The binder covered a surface of holo-[acyl-carrier-protein] synthase, from a candidate division Zixibacteria bacterium, made up mainly of exposed strands and an adjoining short helix. All structures and binding outcomes described here were computed predictions, and none was measured experimentally.

Target sequence: MYGWERHLIRSIGLDIVEISRIRQDISQFGDRFVRRILGEKERSIYDRHQNKETFLAGRFAAKEAVIKGLNPFLQERPSLNVIQIINDSSGAPKLTLPPDIQQRLGSAVCLLSLTHERNYAAAVAIFAEEK

Starting nanobody (VHH) sequence: EVQLVESGGGLVQAGGSLRLSCAASGFTLGDNDDYWYRQAPGKEREWVAAIESDGSIYYADSVKGRFTISRDNSKNTVYLQMNSLKPEDTAVYYCNVAVAGPNVVYRNYWGQGTQVTVSS

Residues were numbered sequentially along each chain rather than by an antibody scheme. Every mutation was in the binder, and each variant was made from and compared with the reference, the best design up to that point.

When D33→G and E52→W were introduced into the starting design, predicted binding declined. D33 in CDR1 had formed a salt bridge with target K94, and E52 in CDR2 another with target K41. The variant could not be placed reliably on the target. Replacing two carboxylates with a flexible glycine and a bulky aromatic may have spoiled the fit to these lysines, and the starting design remained the reference.

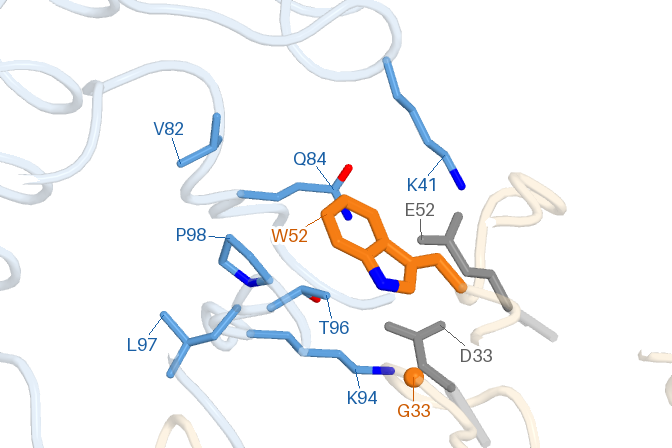
E52→W and D33→G near target K41, K94 and T96, with old side chains in gray, new ones in orange and target residues in blue. Only one of the repeated predictions is pictured each time, with dashes for its possible hydrogen bonds; the text counts only contacts that most of the models share.

Together, V99→I and Y106→G in CDR3 pushed predicted binding sharply downward. V99 had only grazed target K94, whereas Y106 had lain against target L95, L97, Q102 and L105, hydrogen-bonded to Q102 and paired its backbone with that of C110. No dependable binding mode emerged. Removing the ring from this largely hydrophobic patch was the likelier cause, although it was not tested alone.

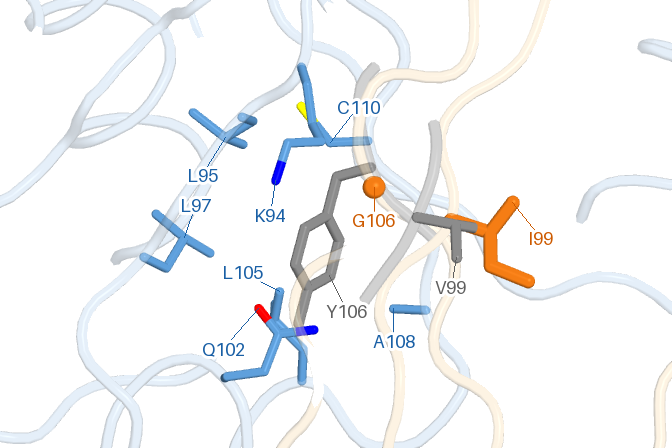
Y106→G and V99→I with target K94, L95, L97, Q102 and L105.

Following N103→P in CDR3, the binder was predicted to hold the target more tightly. The asparagine had hardly reached target L111, but the proline packed against it, and the neighboring binder P102 gained contact with target A92. Proline offers a nonpolar ring and restricts the backbone, so it plausibly both suited the leucine and steadied the loop. This variant became the reference.

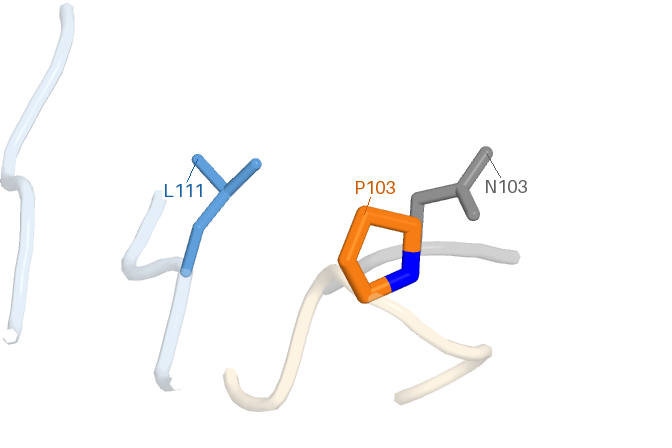
N103→P beside target L111.

According to the prediction, the variant carrying D33→N, A100→N and Y106→W bound better than the reference. Position 33 exchanged its salt bridge with target K94 for a hydrogen bond to target T96. In CDR3, N100 still rested on target K94 and added hydrogen bonds to target D88 and the P93 backbone. W106 preserved the tyrosine's contacts and extended its packing to target A108, V109 and C110. Binder D31 and S56 also gained hydrogen bonds to target K94 and K41, respectively. The added polar bonds and the larger ring may each have helped, and all three mutations were carried forward.

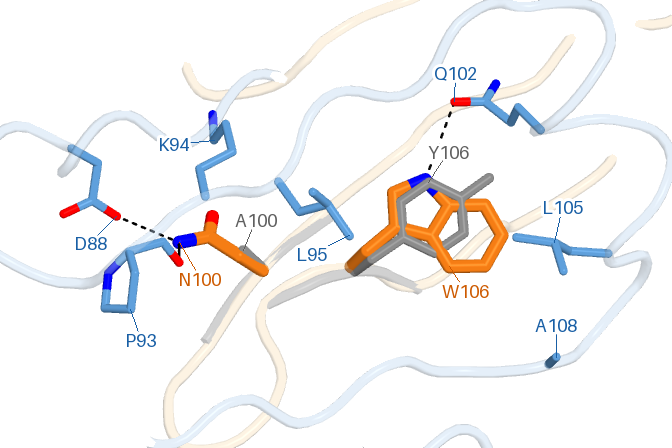
Y106→W and A100→N with target D88, P93, K94, L95, Q102 and A108.

When Y35→I, D54→R and N108→D were introduced, predicted binding fell steeply. Y35 in CDR1 and N108 in CDR3 had both contacted target Q102, while D54 in CDR2 had formed a salt bridge with target K41. The variant had no reliable placement. An arginine facing that lysine would be expected to repel it, though the other mutations may also have contributed.

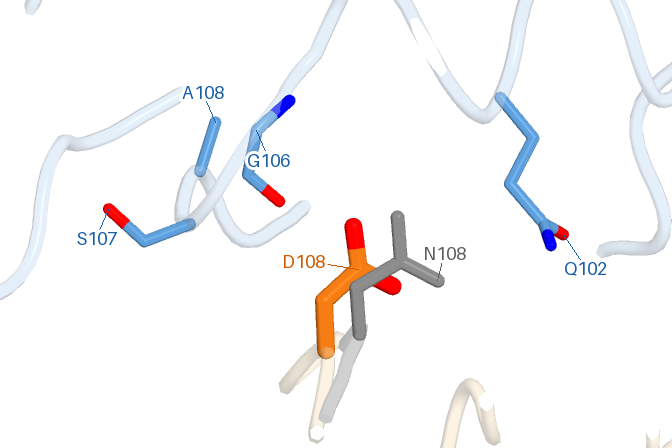
N108→D, with the variant overlaid on the earlier design's pose, near target Q102 and G106.

The CDR3 pair V104→I and V105→I moved predicted binding downward. Position 104, previously in only light contact, now packed against target W4 and V109. I105 gained target L111 but lost the valine's packing and backbone hydrogen bond with target L95. Hydrogen bonds from binder N100 and around target Q102 were also rearranged, suggesting that the two extra methyl groups together shifted the loop.

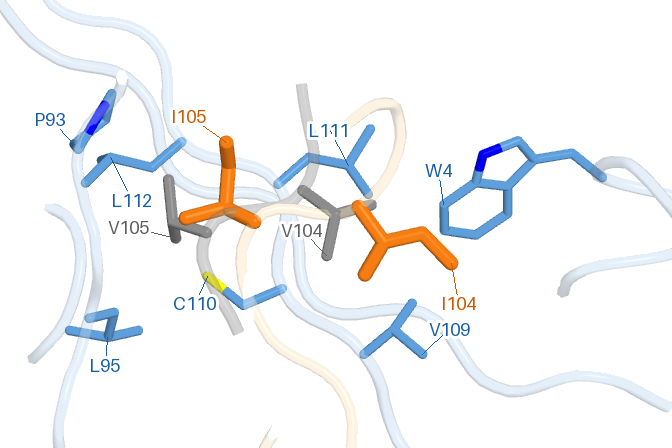
V105→I and V104→I with target W4, L95, V109, C110 and L111.

Following L29→V in CDR1, the binder was expected to bind about as tightly as the reference. Neither residue made a persistent contact with the target, which probably explained why shortening the side chain mattered little. The mutation was not retained.

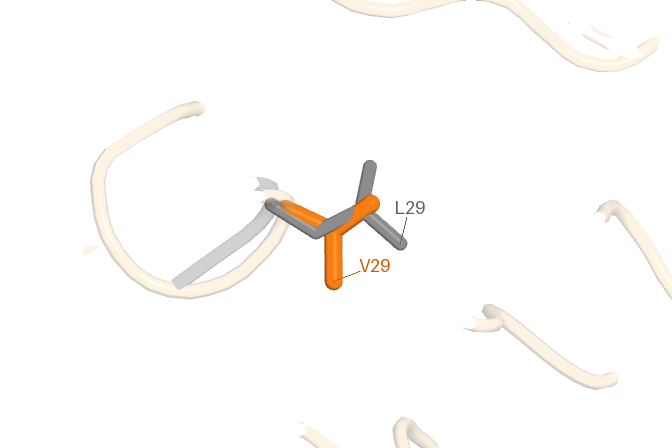
L29→V, with no target residue close enough to be drawn.

In the prediction, the R107→Y variant bound far worse than the reference. Tyrosine at this CDR3 position still packed against target V109 but could not reproduce the salt bridge with target E130. Binder Y37 and N100 also lost hydrogen bonds, and a few new contacts elsewhere did not compensate. As a single mutation, this result pointed to a role for the arginine's charge and reach.

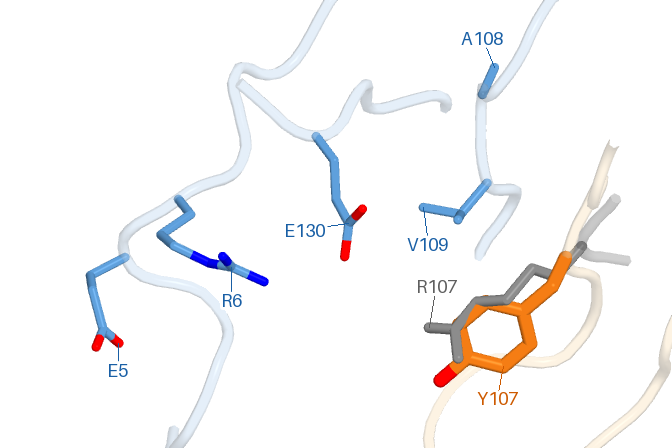
R107→Y near target V109 and E130.

When N33→T, N96→S and R107→K were introduced, computed binding dropped markedly. N33 had hydrogen-bonded to target T96, N96 in CDR3 had done so to target Q102, and R107 had paired with target E130. No trustworthy complex was obtained. Each replacement kept the polarity or charge but was shorter, so the side chains may have failed to reach their partners.

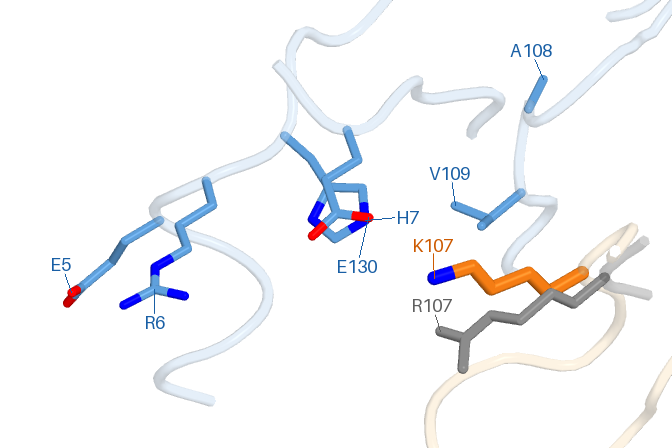
R107→K near target A108, V109 and E130.

Combining D31→S, S56→N and N96→R drove predicted binding far downward. D31 in CDR1 had made a backbone hydrogen bond to target K94, S56 in CDR2 had bonded to target K41, and N96 to target Q102. The variant's position on the target was uncertain. A long, charged arginine may have crowded the binder residues gathered around that glutamine, but its effect was not isolated.

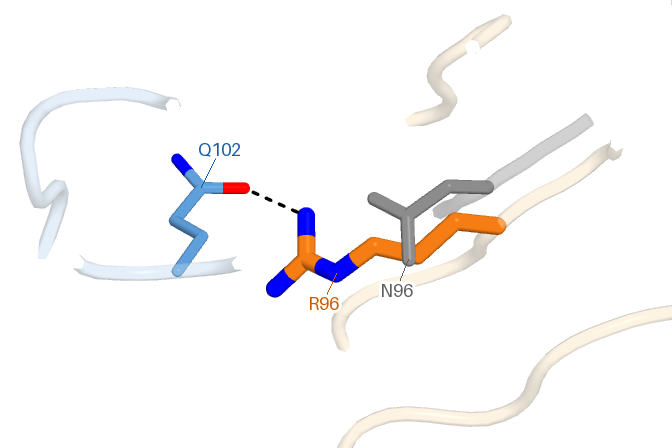
N96→R beside target Q102.

Following V104→I and W106→R, the binder was predicted to bind much less tightly. I104 gained packing against target P93 and L112 and a backbone bond with the latter. R106 kept the hydrogen bonds to target Q102 and C110, but its packing shrank to target L95 and L97, and binder P103 lost its packing on target L111. A flexible, charged side chain was probably a poor substitute for a broad ring on this leucine-rich patch.

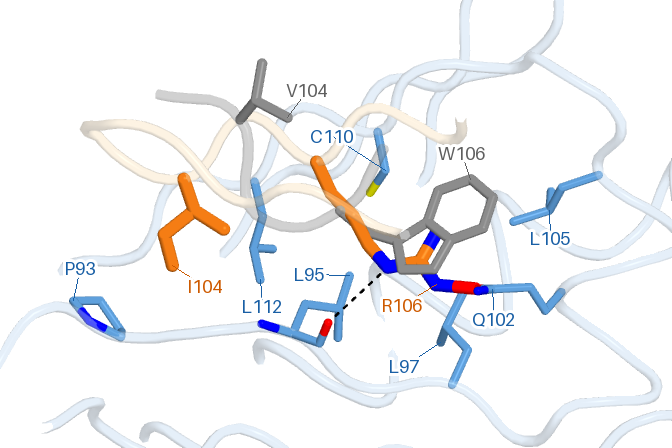
W106→R and V104→I with target P93, L95, L97, L105 and L112.

As modelled, the variant with D54→T, A98→G and P103→Y bound far worse than the reference. T54 lost the salt bridge with target K41, and Y103 gave up the proline's packing on target L111 and its backbone bond with target L112. Position 98 in CDR3 only brushed target Q102 in either form. Loss of the charge and a loosening of CDR3 were both plausible causes.

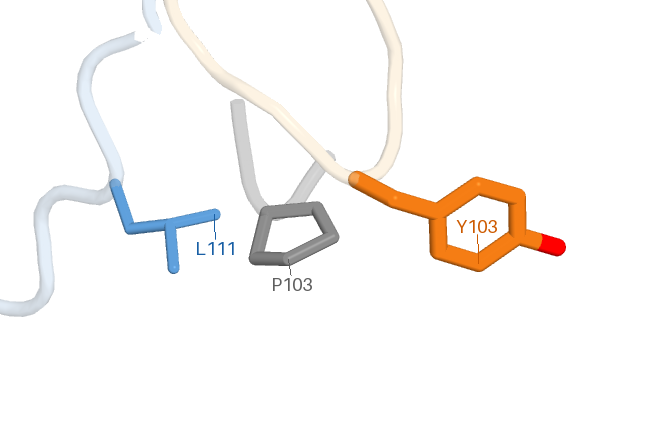
P103→Y beside target L111.

When V105→I and N108→S were introduced, predicted binding improved. This time, with valine at binder position 104, I105 kept the packing against target P93, L95, C110 and L112 and both backbone bonds, to L95 and C110. S108 gave up the asparagine's contacts with target Q102 and G106. Binder V104 gained packing on target L111, while W106 lost it on target A108 and V109. The contacts did not clearly explain the gain, although isoleucine may have filled its hydrophobic site more fully. Both mutations entered the reference.

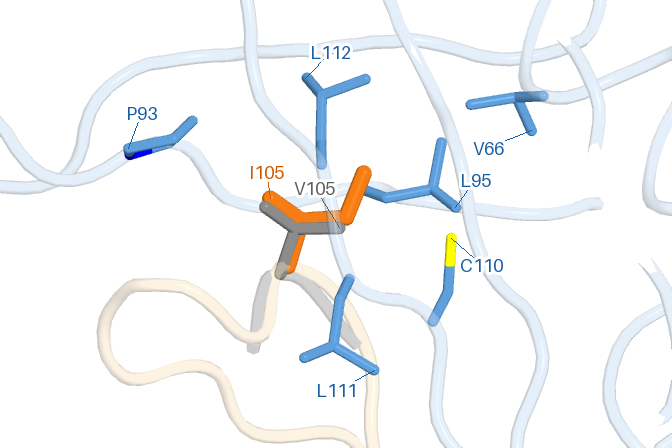
V105→I among target V66, P93, L95, C110 and L112.

Together, I105→W and W106→M sent predicted binding sharply downward. W105 packed only against target L111 and lost both backbone bonds. M106 no longer reached target L105 or hydrogen-bonded to target Q102. Tryptophan was probably too large for the first site, and methionine may have covered too little of the second.

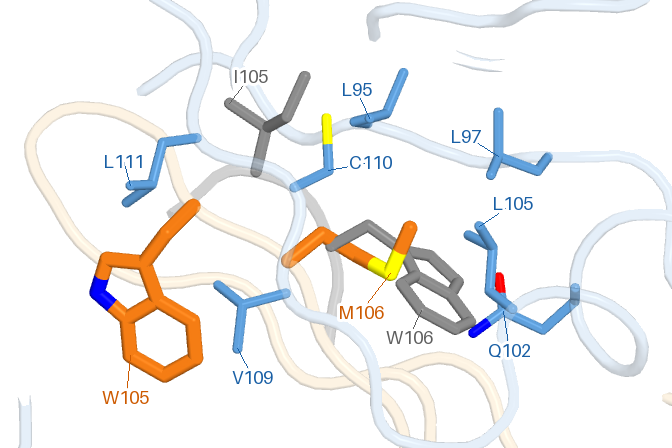
W106→M and I105→W with target L95, Q102, L105, C110 and L111.

Following V99→I and P102→L in CDR3, the binder was expected to bind much more weakly. I99 lost the valine's slight contact with target K94, and L102 lay against target P93 instead of A92. Binder N100 traded its bonds to target D88 and P93 for one to the L95 backbone, and W106 lost its bond to target Q102. The proline may have helped hold the loop in the shape these contacts required.

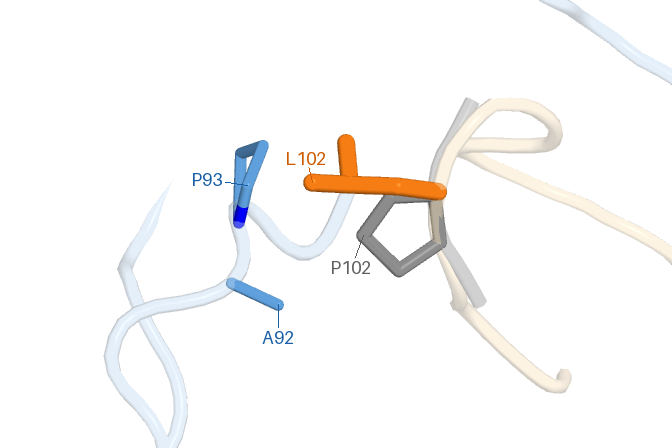
P102→L near target A92 and P93.

According to the prediction, the S56→Q, P102→A and I105→M variant bound far worse than the reference. Q56 lost the hydrogen bond to target K41, A102 lost contact with target A92, and M105 lost packing on target L95 and C110 along with the backbone bond to L95. Binder N100 again changed partners. A more flexible CDR3 could account for this, though the three effects were not separable.

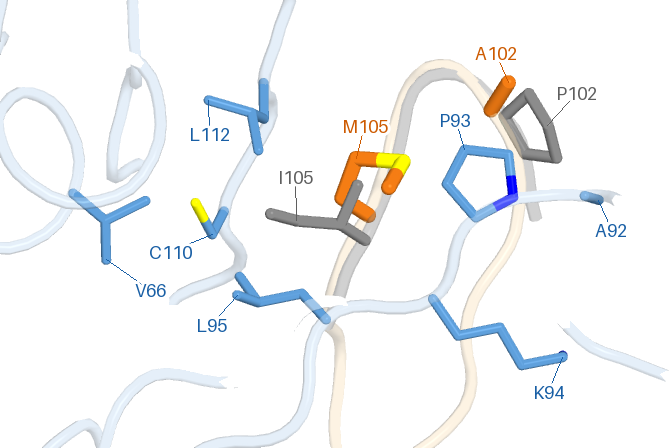
I105→M and P102→A with target A92, P93, L95, C110 and L112.

The best design overall was the variant that added V105→I and N108→S to the previously retained N103→P, D33→N, A100→N and Y106→W. It was predicted to bind far better than the starting nanobody, and its interface was modelled with confidence.

Final sequence: EVQLVESGGGLVQAGGSLRLSCAASGFTLGDNNDYWYRQAPGKEREWVAAIESDGSIYYADSVKGRFTISRDNSKNTVYLQMNSLKPEDTAVYYCNVAVNGPPVIWRSYWGQGTQVTVSS

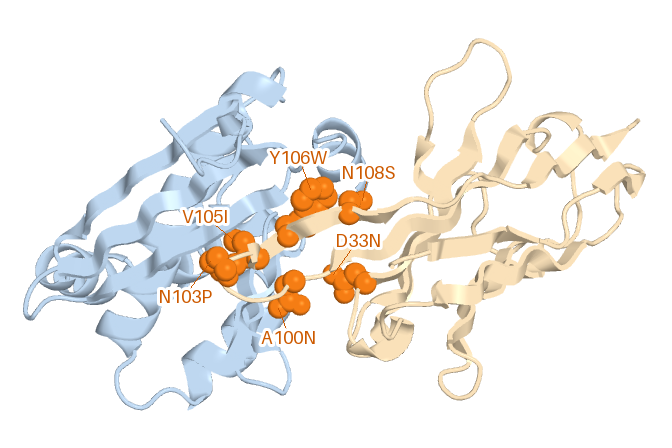
The final complex, with the target in pale blue, the binder in pale orange and side chains that differ from the start as orange spheres.

Overall, the predictions favored a binder whose CDR3 paired its backbone with target L95, C110 and L112 and covered the nonpolar side chains around them. They favored prolines at binder positions 102 and 103, a branched aliphatic residue at 105, a large aromatic at 106 and arginine at 107 facing target E130. Of these, only 103 and 107 were tested by single mutations. Around this core, the favored binder had N100 reaching target D88, N33 reaching target T96, acidic E52 and D54 with a small polar S56 at target K41, and Y35, Y37 and N96 around target Q102, while a small serine sufficed at binder position 108. The predictions disfavored variants that removed the charges facing target K41 or E130, replaced either proline, put isoleucine at 104, put tryptophan or methionine at 105, or took the aromatic ring from 106.